Mutations in a nanobody designed against a Methanobrevibacter metal-binding protein

The target was a metal-binding protein from Methanobrevibacter, possibly a single domain of it: MDNIDKVWDKLLKITNNLENMEAKIINIGTVETGMWTLLKCKYGCSNYGKSLGCPPYTPTADEMEKVLRCYDVGILLRTKDDMGTINKVVVDLEYFALDIEFFKAFALGAGRCKICERCNLSQCIHPKLHRPSMEACGIDVQTTAKNNGYNQMIGVENGEKFYYDYGLLLID

The starting nanobody, numbered sequentially along its chain, was: QVQLVESGGGLVQVGGSLRLSCVVSGSGFRISPVGWYRQAPGKRREMVADISGSGDTNYAGSVKGRFTISRDNAKKTSYLQMNNVKPEDTGVYYCRLDQADDYWGQGTQVTVSS

The predicted pose of the binder on its target:
């Protein structure tokens, strides 16, 4: 069994009871960044500057582009409006991938960090659990999702609209 | 272990219609995208259409507007509705479950006659 297959099997085990989870293995070359994402964080989010998982403390889009060039393969995940589940799953997969010698494995989640009531901006006191979102790192989530066949950012269930939440495991 | 079985292939006249089915056994159907591919004699296997677990669809340009992919997650089944078929649609059609190991069916032959 290929080591990537083992990470995928782990994903299937930990998501077996999750009705809304979807995932696929992706080429990291399909992940797009854009400096414009900063405008949405700076002027469209009340958490700008209030968490180490948000700008200006996270990588810029240009820095993230350089990080992405270090990888070839990852897993893109999405779920119906459930940032907590995405963040738990992608962190669990990171640690599993590290255990089987994917030494560069790193998780990117969705939304703001909610581990602490108030973020210690001097230094994270939960560095093993905290991971920034794709958006906070300058990733164009909509274009990245579309590049990988997830061309809907808004879904409909029982006549009600919802947004998909995305996570990304960088593997190797 | 994942297994895929295609069915519904056969002889169809130019301009006609045909519906292919792919039944998947094993785990992970809902999570993963399903794809249909085809291979004509002497040519490489090419993507025809794929569909995500929640229904995002993508089509090759040569079949867009003529073919429709769908899935029924409860029945672990994907369908490919082929309308207005052309001679170039002739080939063996394969179903694929997009996971870490690609799982493929054995294929079903579609032959378009004039």
């Amino acid at each position: 069994m290929d080591n990537i297959d083992k990470v995928w099997d782990k994903l299937l085990k930990i998501t077996n009871n999750l009705e809304n989870m979807e995932a696929k293995i992706i080429n990291i070359g399909t992940v797009e960044t854009g400096m414009w994402t900063l405008l949405k964080c700076k002027y469209g989010c009340s958490n700008y500057g209030k968490s180490l998982g948000c700008p200006p403390y996270t990588p810029t889009a240009d820095e993230m582009e350089k990080v992405l060039r270090c990888y070839d393969v990852g897993i893109l995940l999405r779920t119906k409006d459930d940032m907590g589940t995405i963040n738990k799953v992608v962190v669990d997969l990171e640690y599993f991938a590290l255990d089987i010698e994917f030494f560069k494995a790193f998780a990117l989640g969705a939304g703001r960090c909610k581990i602490c009531e108030r973020c210690n901006l001097s230094q994270c006191i939960h560095p093993k659990l905290h991971r920034p979102s794709m958006e906070a790192c300058g990733i164009d989530v909509q274009t990245t999702a579309k590049n990988n066949g997830y061309n809907q950012m808004i879904g409909v269930e029982n006549g009600e609209k919802f947004y998909y939440d995305y996570g990304l495991l960088l593997i190797d | 272990q994942v297994q895929l079985v295609e069915s519904g292939g056969g002889l169809v006249q130019v301009g006609g219609s045909l519906r292919l089915s792919c039944v998947v056994s094993g785990s992970g159907f809902r999570i993963s995208p399903v794809g249909w591919y085809r291979q004509a004699p002497g040519k490489r296997r090419e993507m025809v259409a794929d569909i995500s677990g929640s229904g995002d669809t993508n089509y090759a340009g040569s079949v867009k507007g003529r073919f429709t992919i769908s899935r029924d997650n409860a029945k672990k089944t994907s369908y490919l509705q082929m309308n207005n078929v052309k001679p170039e649609d002739t080939g063996v059609y394969y179903c694929r479950l997009d996971q870490a190991d690609d799982y493929w069916g054995q294929g079903t032959q579609v032959t378009v006659s004039s």

Every structure and verdict here reflects how a computer model saw the interface, and none was measured in a laboratory.

The first candidate, S52Y+A100Y, was predicted to be strongly damaging relative to the starting design. In the nanobody's CDR2, S52 had formed a hydrogen bond with target R78 and rested against target Y150, while A100 in CDR3 had nestled against I4, D5 and W8 on a target helix. With both tyrosines present, the nanobody could not be placed reliably on the target. Either ring may have been too bulky for its site, but the loss could not be assigned to one mutation.

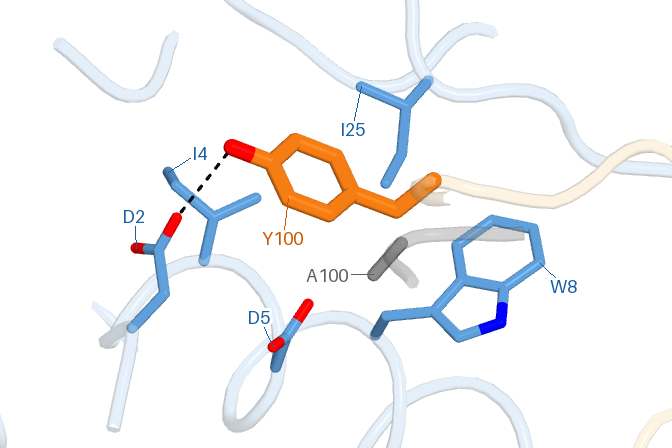
Nanobody mutation A100Y beside target D2, I4, D5, W8 and I25, with the old side chain in gray, the new one in orange and target residues in blue. The close-ups each come from a single predicted structure, whose polar contacts are dashed; the text follows the consensus of the predictions, so the two can differ.

D56T, also made on the starting design, was predicted to do severe damage. This CDR2 aspartate had formed a salt bridge with target R78, lain against Y150, N151 and Q152, and hydrogen-bonded to the backbone of the latter two. The variant gave no dependable arrangement of the complex. Threonine is neutral and branches close to the backbone, so it could not supply the charge pair and probably suited the hydrogen bonds poorly.

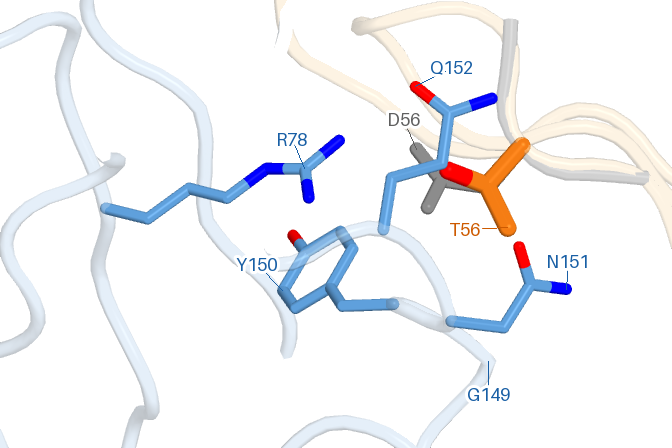
D56T overlaid on the earlier design's pose, with target R78, G149, Y150, N151 and Q152.

The next candidate, G55L+Q99A, came out as damaging in the prediction. G55 in CDR2 had only grazed target Q152, whereas Q99 in CDR3 had leaned on target W8. Alanine would offer that tryptophan less surface, and leucine might strain a loop shaped around glycine. The new contacts were uncertain, and neither mutation was tested alone, so both explanations stayed open.

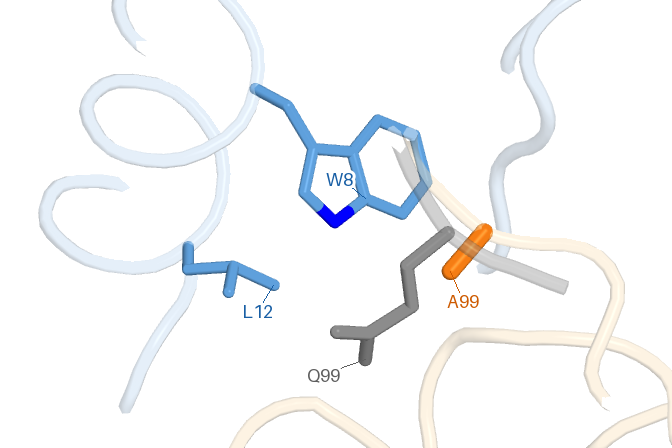
Q99A shown with target W8 and L12.

For S54E+D56N, the predicted damage was large. In CDR2, S54 had hydrogen-bonded to target E22 through both its backbone and its side chain, and D56 had paired with target R78. No trustworthy placement emerged for the variant. Plausibly, glutamate brought a repelling charge toward E22 while asparagine removed the charge that complemented R78, although the two effects could not be separated.

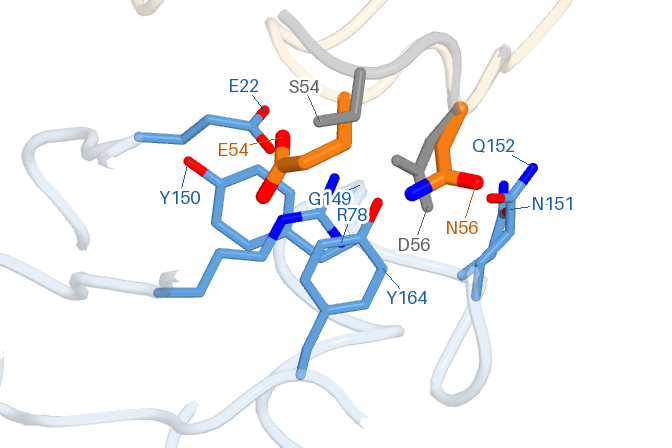
S54E+D56N superimposed on the earlier design's pose, near target residues including E22, R78, Y150 and Q152.

R30Y, in CDR1, was predicted to be highly damaging. The arginine had donated hydrogen bonds to the backbone of target loop residues L18 and E19, and had lain along E19. Where the tyrosine would sit remained unresolved. A rigid ring with one hydroxyl probably could not reach backbone carbonyls as the flexible arginine and its several donors had.

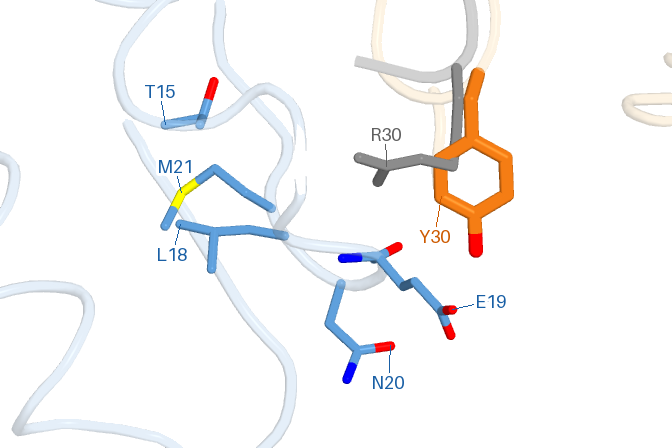
R30Y laid onto the earlier design's pose, with target T15, L18, E19, N20 and M21.

A100M was computed to be damaging. The alanine's methyl group had fitted against target I4, D5 and W8, and the methionine variant had no well-defined binding geometry. Although methionine can suit hydrophobic neighbors, there may have been too little room for it against this helix.

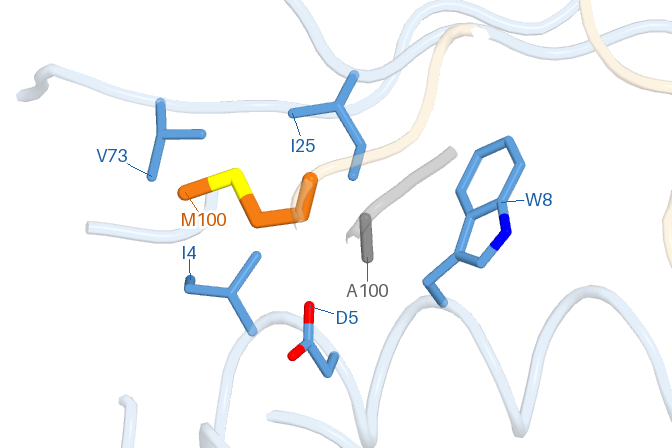
A100M among target I4, D5, W8, I25 and V73.

With D56E, the prediction was of a strongly damaging change. Glutamate kept the negative charge that had paired with target R78, yet the complex could no longer be modelled with confidence. This suggested that length mattered as well as charge: an extra methylene could keep the carboxylate from meeting both R78 and the backbone of target N151 and Q152.

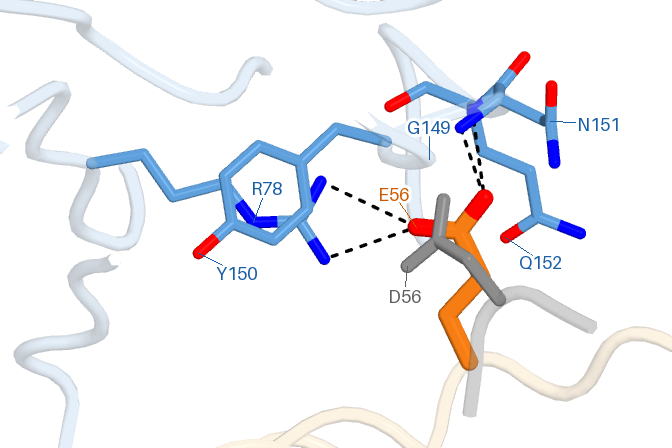
D56E with target R78 and the loop from G149 to Q152.

The A100W candidate was predicted to be damaging. It put the largest side chain where alanine had sat close to target I4, D5 and W8. Stacking with W8 was chemically conceivable, but no reliable structure supported it, and crowding seemed the likelier consequence.

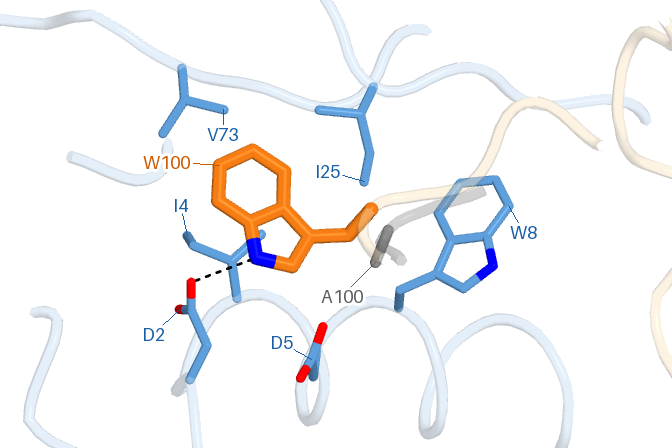
A100W alongside target D2, I4, D5, W8, I25 and V73.

S32V in CDR1 also registered as damaging in the model. The serine had made only glancing contact with target W8 and A23, and the valine's position could not be established. These contacts did not explain the loss.

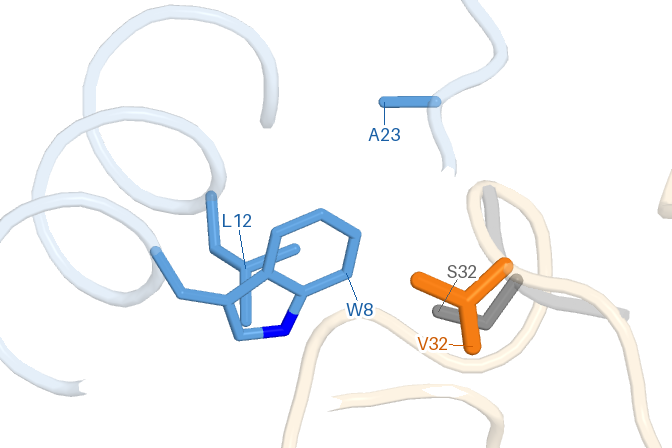
S32V near target W8, L12 and A23.

S52D was predicted to be severely damaging. The serine had hydrogen-bonded to target R78 and touched Y150. Aspartate could in principle pair with that arginine, but the variant settled into no convincing complex. A carboxylate may have been poorly accommodated near target E22 and the nanobody's own D56. A need for a small, neutral residue would also fit the earlier candidate containing S52Y.

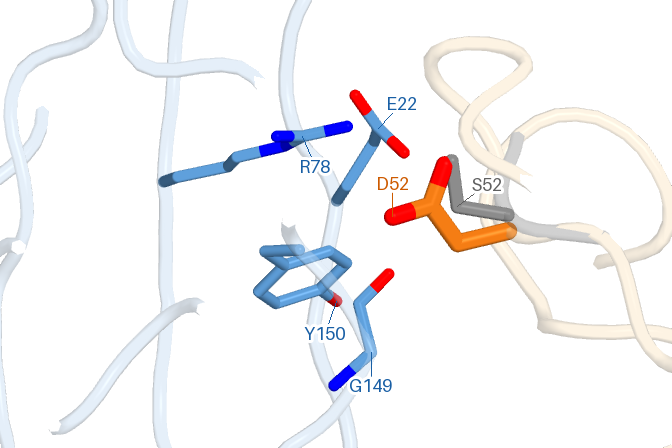
S52D overlaid on the earlier design's pose, with target E22, R78, G149 and Y150.

The prediction for A100N was that it would be damaging, and the starting design remained the running best. Asparagine's contacts could not be determined. Like methionine and tryptophan, it is larger than the alanine that had fitted against target I4, D5 and W8, which pointed to size as the shared problem across quite different chemistries.

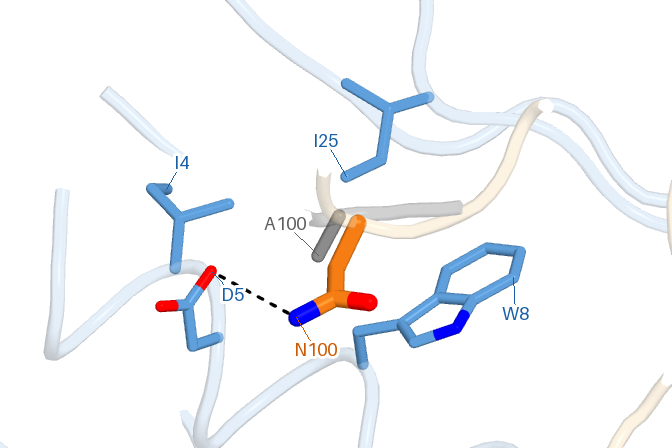
A100N next to target I4, D5, W8 and I25.

D101R, in CDR3, was predicted to be strongly advantageous. The nanobody's D101 had made a backbone hydrogen bond to target D5, but had also held its negative charge close to that acidic side chain. Arginine instead lay against D5 and formed a salt bridge with it. Turning repulsion into attraction was the likely source of the gain, and this candidate became the running best.

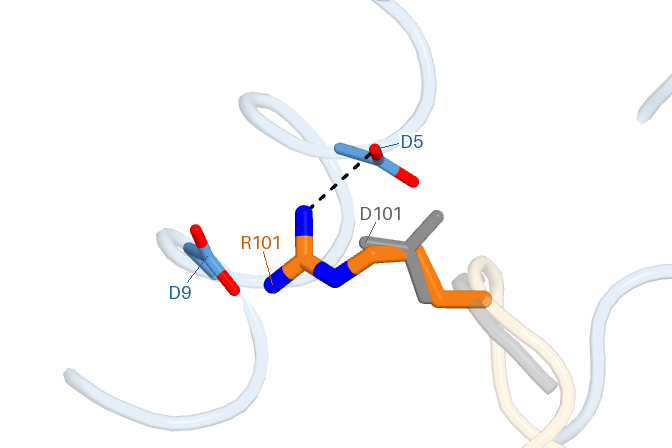
D101R with target D5 and D9.

A100S, added to the design carrying D101R, was advantageous in the prediction. In that background, alanine had contacted target I4, D5, W8 and I25. Serine preserved all of these and added a hydrogen bond to D5. It was apparently small enough to fit where larger residues had fared poorly, although those had been tried only before D101R. The running best now carried A100S+D101R.

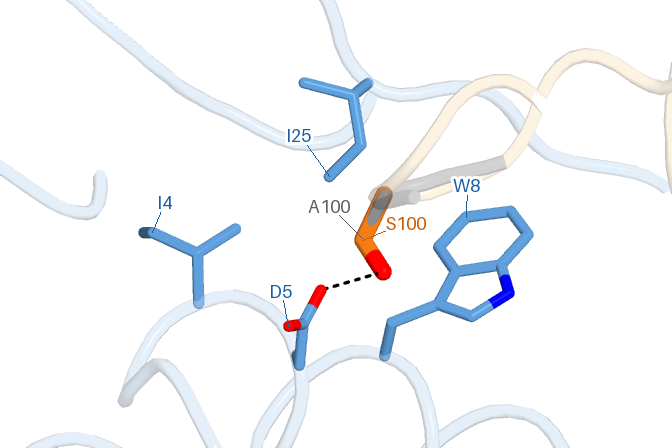
A100S beside target I4, D5, W8 and I25.

D56T was then tried on this running best and was again predicted to be strongly damaging. The aspartate had still been bridging to target R78 and bonding to the backbone of N151 and Q152, and without it the nanobody's placement became uncertain. The CDR3 gains evidently could not compensate, so D56 stayed.

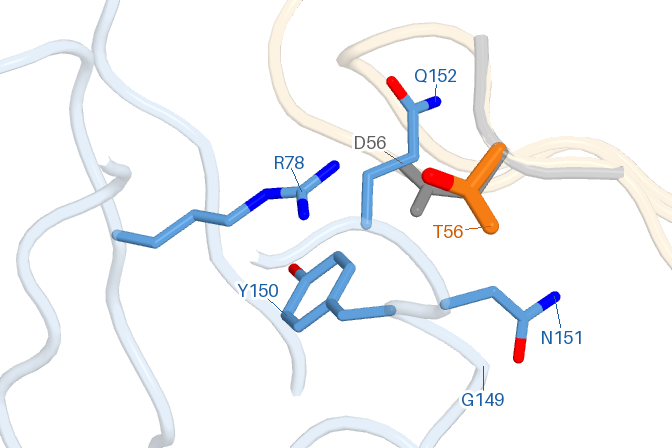
D56T superimposed on the earlier design's pose, beside target R78 and residues G149 to Q152.

P33F+D102F was predicted to be advantageous over the running best and was kept. In CDR1, proline had contacted only target K24, whereas phenylalanine also reached G149 and Y150. Position 102 in CDR3 had no consistent target contact before or after. The broader packing of F33 was a plausible cause, but neither mutation was isolated. Elsewhere, nanobody N58 regained a hydrogen bond to the backbone of target G149, seen in the starting design, and nanobody D56 came near the like charge of target E22. Nanobody D98 lost its salt bridge to target K24, and S100 lost touch with target I25.

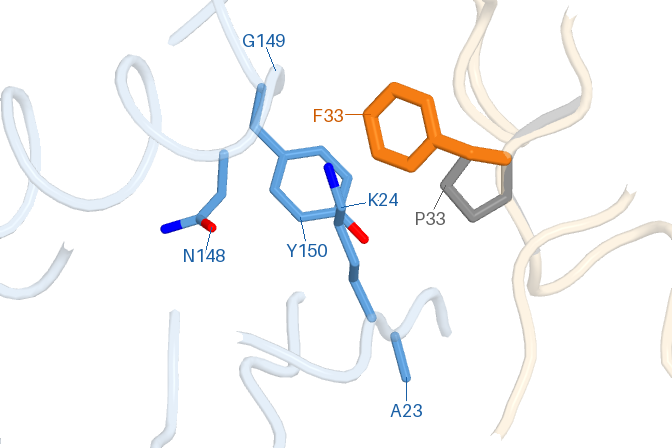
P33F with target A23, K24, N148, G149 and Y150.

The best design overall carried P33F+A100S+D101R+D102F, a combination predicted to be strongly advantageous over the start, with a confidently modelled interface: QVQLVESGGGLVQVGGSLRLSCVVSGSGFRISFVGWYRQAPGKRREMVADISGSGDTNYAGSVKGRFTISRDNAKKTSYLQMNNVKPEDTGVYYCRLDQSRFYWGQGTQVTVSS

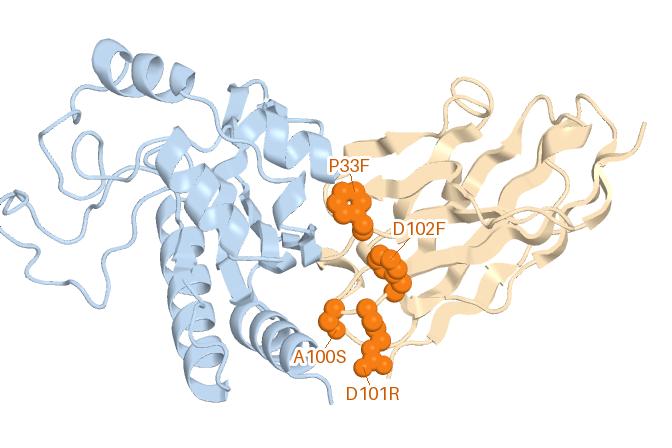
The whole final complex, with the target in pale blue, the nanobody in pale orange and side chains that differ from the start as orange spheres.

Taken together, the predictions favored a nanobody that kept its polar CDR2 network. That meant aspartate at 56 for target R78 and the N151 and Q152 backbone, and serine at 52 for R78 and Y150. Nanobody G53 and S54 bonded to target E22, while T57 and N58 engaged the target loop around N151, though none of these was tested alone. In CDR1, the predictions preferred arginine at 30 for the target backbone around L18 and E19, and serine over valine at 32. The unmutated I31 paired backbone to backbone with target A23, and phenylalanine at 33, favored together with F102, covered target K24, G149 and Y150.

Against the target helix bearing D5 and W8, the predictions favored a positive residue at nanobody position 101 and a small one at 100, best served by arginine and serine among those tried, with Q99 left against W8. They disfavored an acid at 101, side chains larger than serine at 100, aspartate at 52, tyrosine at 30, and every tested replacement of D56, even glutamate.